Substitutions in a minibinder against a Rotaria long-chain-fatty-acid--CoA ligase

The target is a long-chain-fatty-acid--CoA ligase from Rotaria, possibly a single domain of it.

Target sequence: MIHEIGSGMVHMGLKKSNETLVGIYASANVHYALLLYASWPFSFVPVGIYDSLGIDAVRYITKHANLKIIFADNMQRVKNLIEYRESTSTLETIVSLLEPSFSLIEQAKSKGIQLITYDELIKMGRNNPTEPQPPQPTDTALILYTSGTTGDPKGNIIISFFIIQAN

Starting binder sequence: RRRRRSVVFDPADADDDPDESSEQQMGRLFGELLERALPRRERRGAGILRRFLGKVFAPFLEEARRLPDRRVLFTLEV

All structures and binding outcomes here are computational estimates, and none has been measured.

The first variant, D17H+G27E, changes the binder's Asp17, in a loop, and Gly27, in the second helix, neither of which steadily touches the target. Its predicted bond with the target is about as strong as that of the starting design, which remains the incumbent. The new residues also make no steady contact, which probably explains the tolerance.

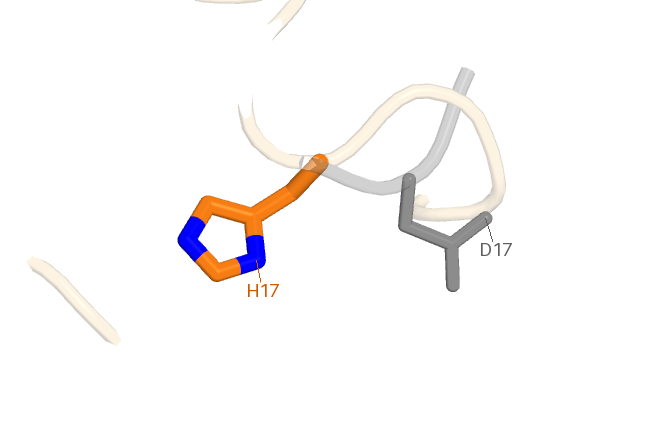
D17H, with no target residue near enough to draw; in the close-ups, old side chains are gray, new ones orange and target residues blue. Dashes in these pictures mark polar contacts in a single prediction; a bond that most other predictions lack is treated as absent in the text.

F52L+F60M replaces two aromatic residues in the binder's third helix: Phe52 packs against target Ala28, Tyr32 and Leu144, and Phe60 against target Phe161 and Ile163. This binder is predicted to underperform the incumbent and is set aside. Leu52 meets target Tyr32 and Ala33, while Met60 keeps only Phe161. Despite some new packing elsewhere, the two side chains may cover these hydrophobic patches less well than the rings do.

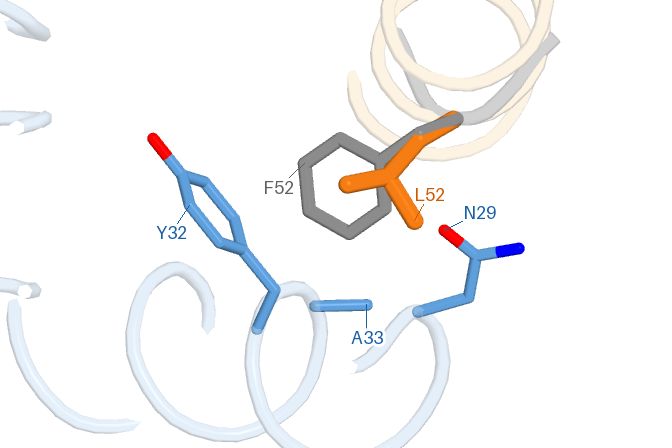
F52L near target Asn29, Tyr32 and Ala33, with the old binder laid onto the new pose.

L38I+L53A alters loop residue Leu38, which grazes target Ile157, and third-helix Leu53, which rests on target Ile159. Its computed effect is to reduce binding, so the incumbent stays. Neither new residue holds a steady contact. Alanine is probably too short to fill the space left by Leu53, although the binder's Phe30 now reaches target Ile159.

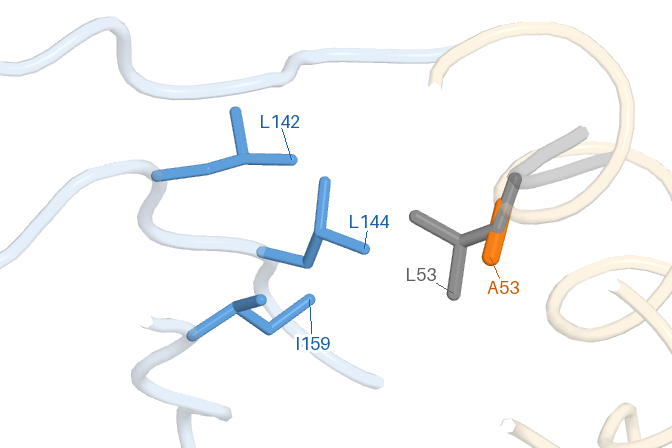
L53A beside target Leu142, Leu144 and Ile159.

R70G+L76A shortens two residues of the binder's second strand, Arg70, which lies against target Ile163, and Leu76, which contacts target Ile157 and Ile159. The pair is predicted to be unfavorable for binding and is dropped. Gly70 only brushes target Gln165, Ala76 only brushes Ile158, and the binder's Phe52 and Leu53 lose packing too. The strand appears to need side-chain bulk as well as backbone pairing.

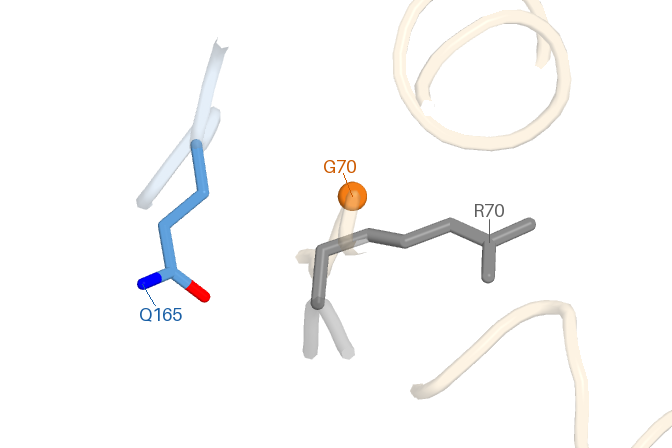
R70G near target Gln165, with the old binder laid onto the new pose.

L53F+E77L enlarges Leu53, the partner of target Ile159, and replaces second-strand Glu77, whose backbone hydrogen-bonds to that of target Ile158. Should it be adopted, the target is expected to be held far more weakly, so it is rejected. The complex cannot be modelled with confidence, leaving no contacts to interpret. A ring might crowd position 53, but the lost charge at 77 could also matter.

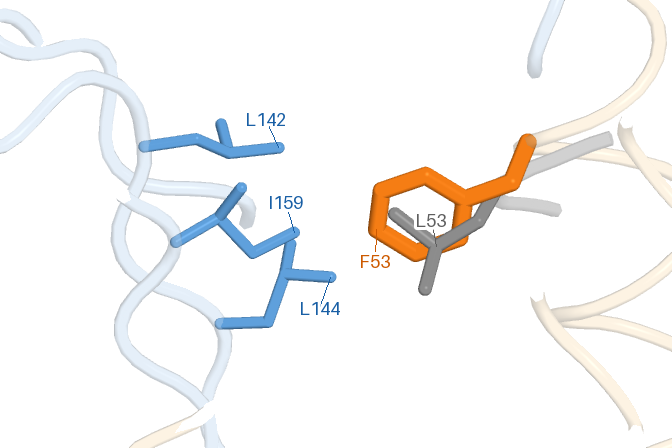
L53F with target Leu142, Leu144 and Ile159.

K55Q+F57Y acts on the third helix, where Lys55 lightly touches target Ala28 and Phe57 packs against target Trp40 and Phe161. The predicted bond is far weaker than in the incumbent, which is retained. No reliable binding arrangement emerges. Burying a tyrosine hydroxyl among nonpolar residues could be costly, though the two substitutions are not separated.

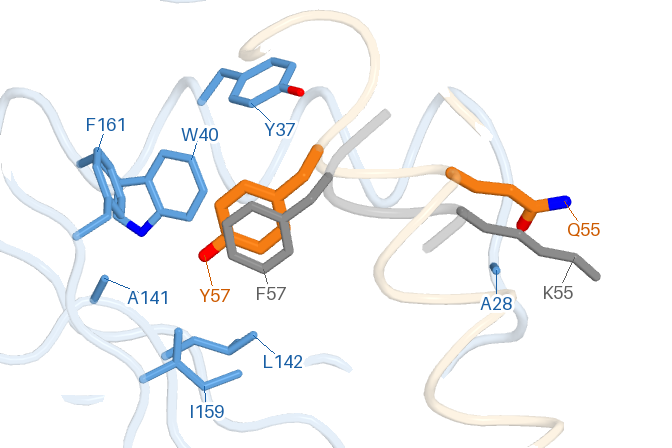
K55Q and F57Y amid target residues including Ala28, Trp40 and Phe161.

E42W+R71N changes third-helix Glu42, in marginal contact with target Thr146, and second-strand Arg71, which pairs through its backbone with target Ile164. This binder is predicted to fall far short of the incumbent and is discarded. Its placement on the target is uncertain, so the cause is unresolved; tryptophan's bulk and asparagine's low strand propensity are both candidates.

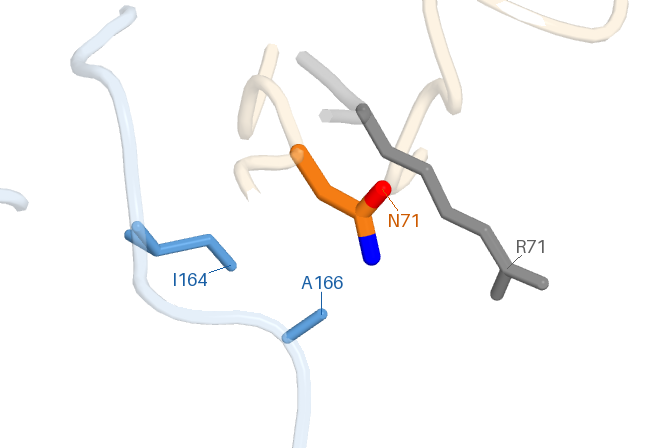
R71N near target Ile164 and Ala166.

V8M+F60M combines a change at first-strand Val8, which has no steady target contact, with replacement of Phe60, the partner of target Phe161 and Ile163. The computed effect is to leave binding about as it was, and the incumbent stands. Met60 again keeps only target Phe161, while Met8 reaches target Ile164. Either that new contact offsets a loss, or F60M costs little and F52L accounts for more of the earlier decline.

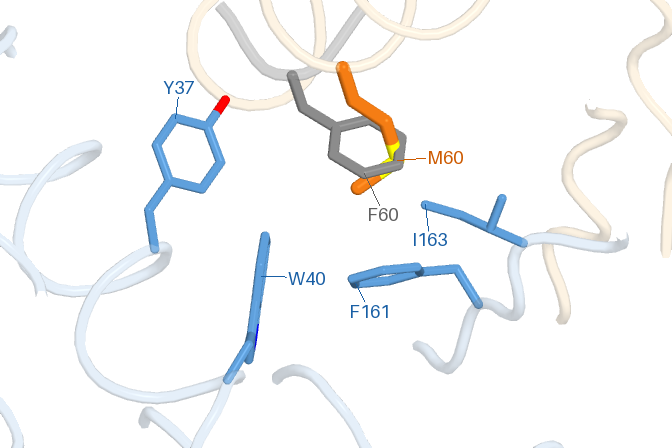
F60M with target Tyr37, Trp40, Phe161 and Ile163.

E63D+V78A shortens third-helix Glu63, which lacks a steady contact, and terminal Val78, which skims target Asn156 and Ile157. The pair is predicted to be favorable for binding and becomes the incumbent. Asp63 hydrogen-bonds to target Tyr37, while Ala78 keeps the same light contacts. The binder's Phe30 also gains packing on target Ile159, and its Leu49 on target Tyr50 and Leu144. The shorter acid may position its carboxylate better, but neither substitution is tested alone.

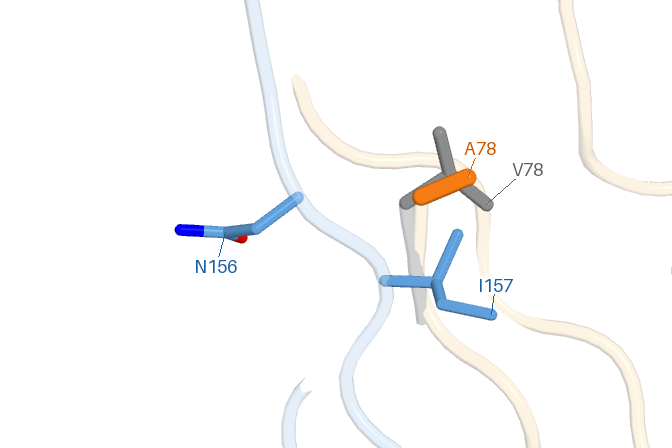
V78A beside target Asn156 and Ile157.

S22I+F57L alters second-helix Ser22, which has no steady contact, and Phe57, which lies against target Trp40 and Phe161. Were it adopted, the modelled hold on the target would be far weaker, so it is not kept. Ile22 makes no contact, Leu57 retains only target Trp40, and the binder's Phe30 leaves target Ile159. Reduced aromatic packing may contribute, as may an indirect effect of Ile22.

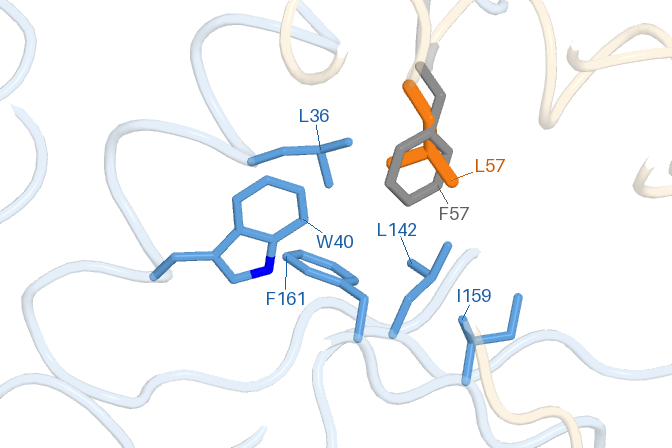
F57L, from S22I+F57L, with target Leu36, Trp40, Leu142, Ile159 and Phe161.

F57L+L76I pairs the same replacement of Phe57 with a change at Leu76, which spans target Ile157 and Ile159. The predicted bond is about as strong as in the incumbent, which stays in place. Leu57 only grazes target Leu36, Trp40 and Phe161, and Ile76 keeps Ile157 alone. A new hydrogen bond from binder Glu42 to target Thr146, and packing of binder Ile48 on target Ser52, may compensate. Leucine at 57 therefore need not carry a large predicted penalty.

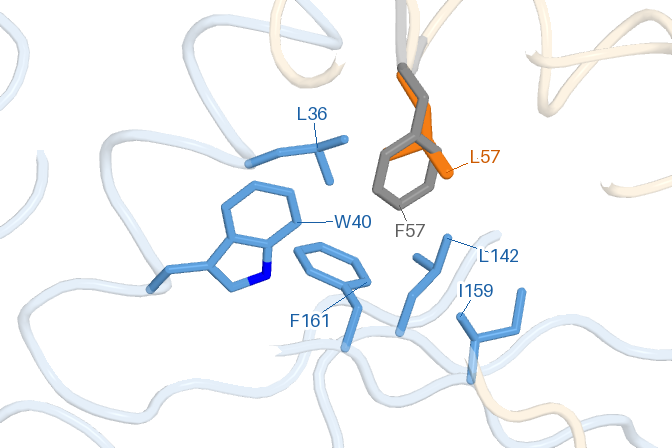
F57L, from F57L+L76I, with target Leu36, Trp40, Leu142, Ile159 and Phe161.

D69Y+T75L replaces loop Asp69 and second-strand Thr75, whose backbones hydrogen-bond to target Ala166 and Ser160, respectively. This binder is predicted to underperform the incumbent by a wide margin and is rejected. Both backbone bonds persist and Leu75 adds packing on target Ser160, while binder Leu49 loses target Leu144. These modest shifts do not explain so large a decline.

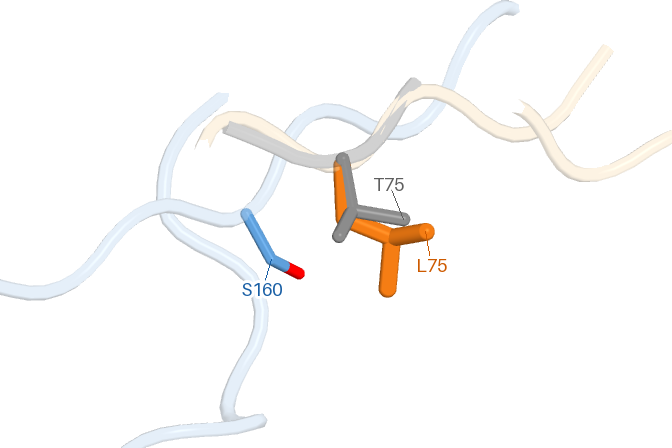
T75L beside target Ser160.

A64L+D69G changes third-helix Ala64, which has no steady contact, and Asp69, the backbone partner of target Ala166. Its computed effect is to boost binding, and it is carried forward as the incumbent. Leu64 makes no steady contact and Gly69 keeps the backbone bond, so the contacts offer no explanation. Glycine may ease the turn into the strand, or leucine may stabilize the binder's fold.

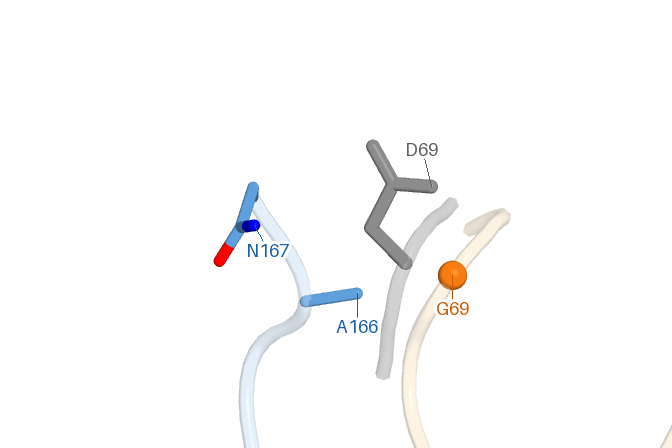
D69G near target Ala166 and Asn167.

R50A+F57L removes the side-chain charge of third-helix Arg50, which has no steady contact, and again takes the ring of Phe57 away from target Trp40 and Phe161. The pair is predicted to be unfavorable and is not adopted. Ala50 makes no contact, and Leu57 only brushes target Leu36 and Trp40. Across its three variants, leucine packs less fully than phenylalanine, a likely handicap whose cost seems to depend on the accompanying substitution.

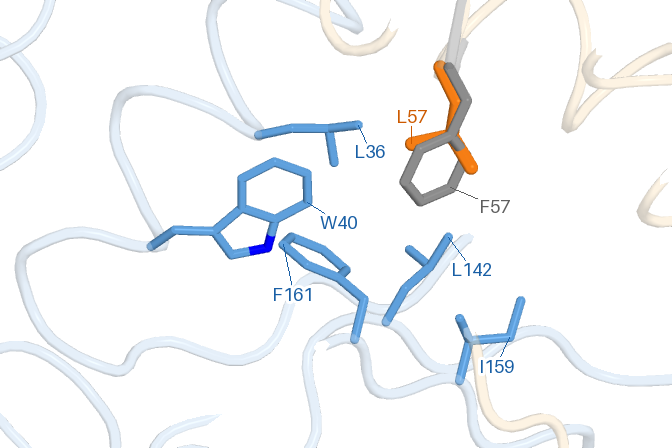
F57L, from R50A+F57L, with target Leu36, Trp40, Leu142, Ile159 and Phe161.

V7A+V8T alters the first strand, where Val7 has no steady contact and Val8 now lightly touches target Ile164. Should it be adopted, the target is expected to be held far more weakly, so the incumbent remains. Neither new residue contacts the target steadily. So small a loss at the interface suggests an indirect cause, perhaps a less stable binder strand.

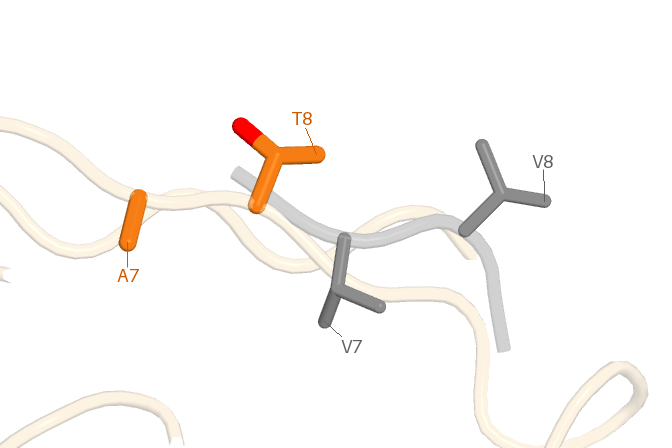
V7A and V8T, with the old binder laid onto the new pose and no target residue near enough to draw.

V8T+I48P repeats the replacement of Val8, near target Ile164, and changes third-helix Ile48, which grazes target Tyr50 and Ser52. The predicted bond is about as strong as in the incumbent, which is kept. Both light contacts disappear, while binder Phe52 gains target Tyr50 and Phe57 gains target Leu142. The tolerance of Thr8 here points to V7A, alone or in combination, as the likelier cause of the preceding decline.

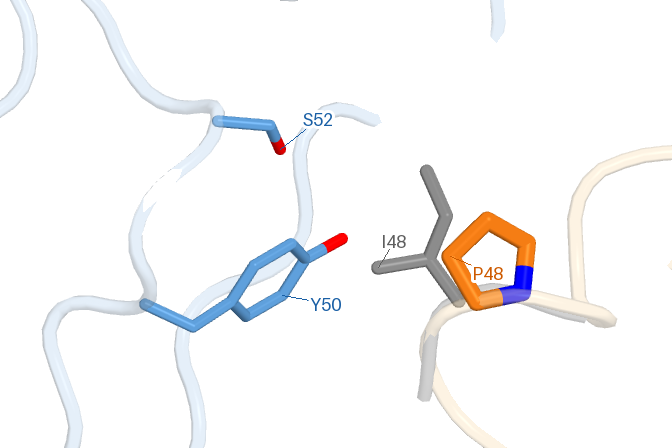
I48P near target Tyr50 and Ser52.

The best design overall carries E63D+A64L+D69G+V78A. It is predicted to bind far better than the starting design, with a confidently modelled interface.

Final binder sequence: RRRRRSVVFDPADADDDPDESSEQQMGRLFGELLERALPRRERRGAGILRRFLGKVFAPFLEDLRRLPGRRVLFTLEA

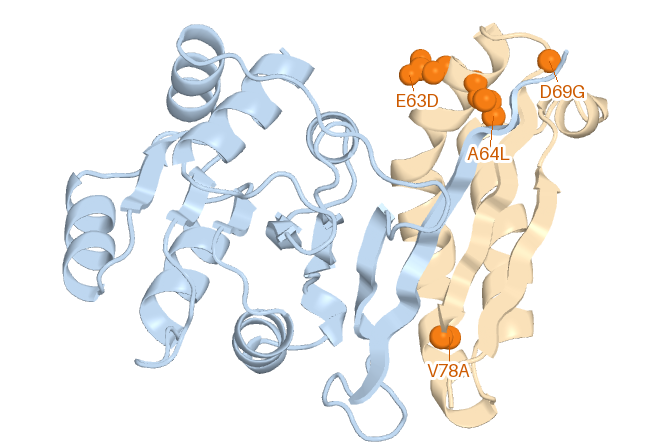
The final complex, with the target pale blue, the binder pale orange and the side chains that differ from the start as orange spheres.

Against this target, the predictions favor a strand backed by a hydrophobic helix. Binder residues 69, 71, 73, 75 and 77 pair through their backbones with the target stretch from Ile158 to Ala166. Arg70, Val72, Phe74 and Leu76 add packing on target Ile163, Phe161, Ile159 and Ile157, and binder Arg2 hydrogen-bonds to target Asn156. On the helix, the favored residues are phenylalanine at 52 and 57, aliphatic side chains at 49, 53 and 56, and a large nonpolar residue at 60. A short acid at 63 reaches target Tyr37, and the favored design combines it with Leu64, Gly69 and Ala78.

The predictions argue against trimming the binder's Leu53, Arg70, Leu76 or Val7, and against adding bulk at 42, 53, 69 or 75 or a hydroxyl at 57. Each of these cautions rests on paired substitutions, so the individual costs remain uncertain.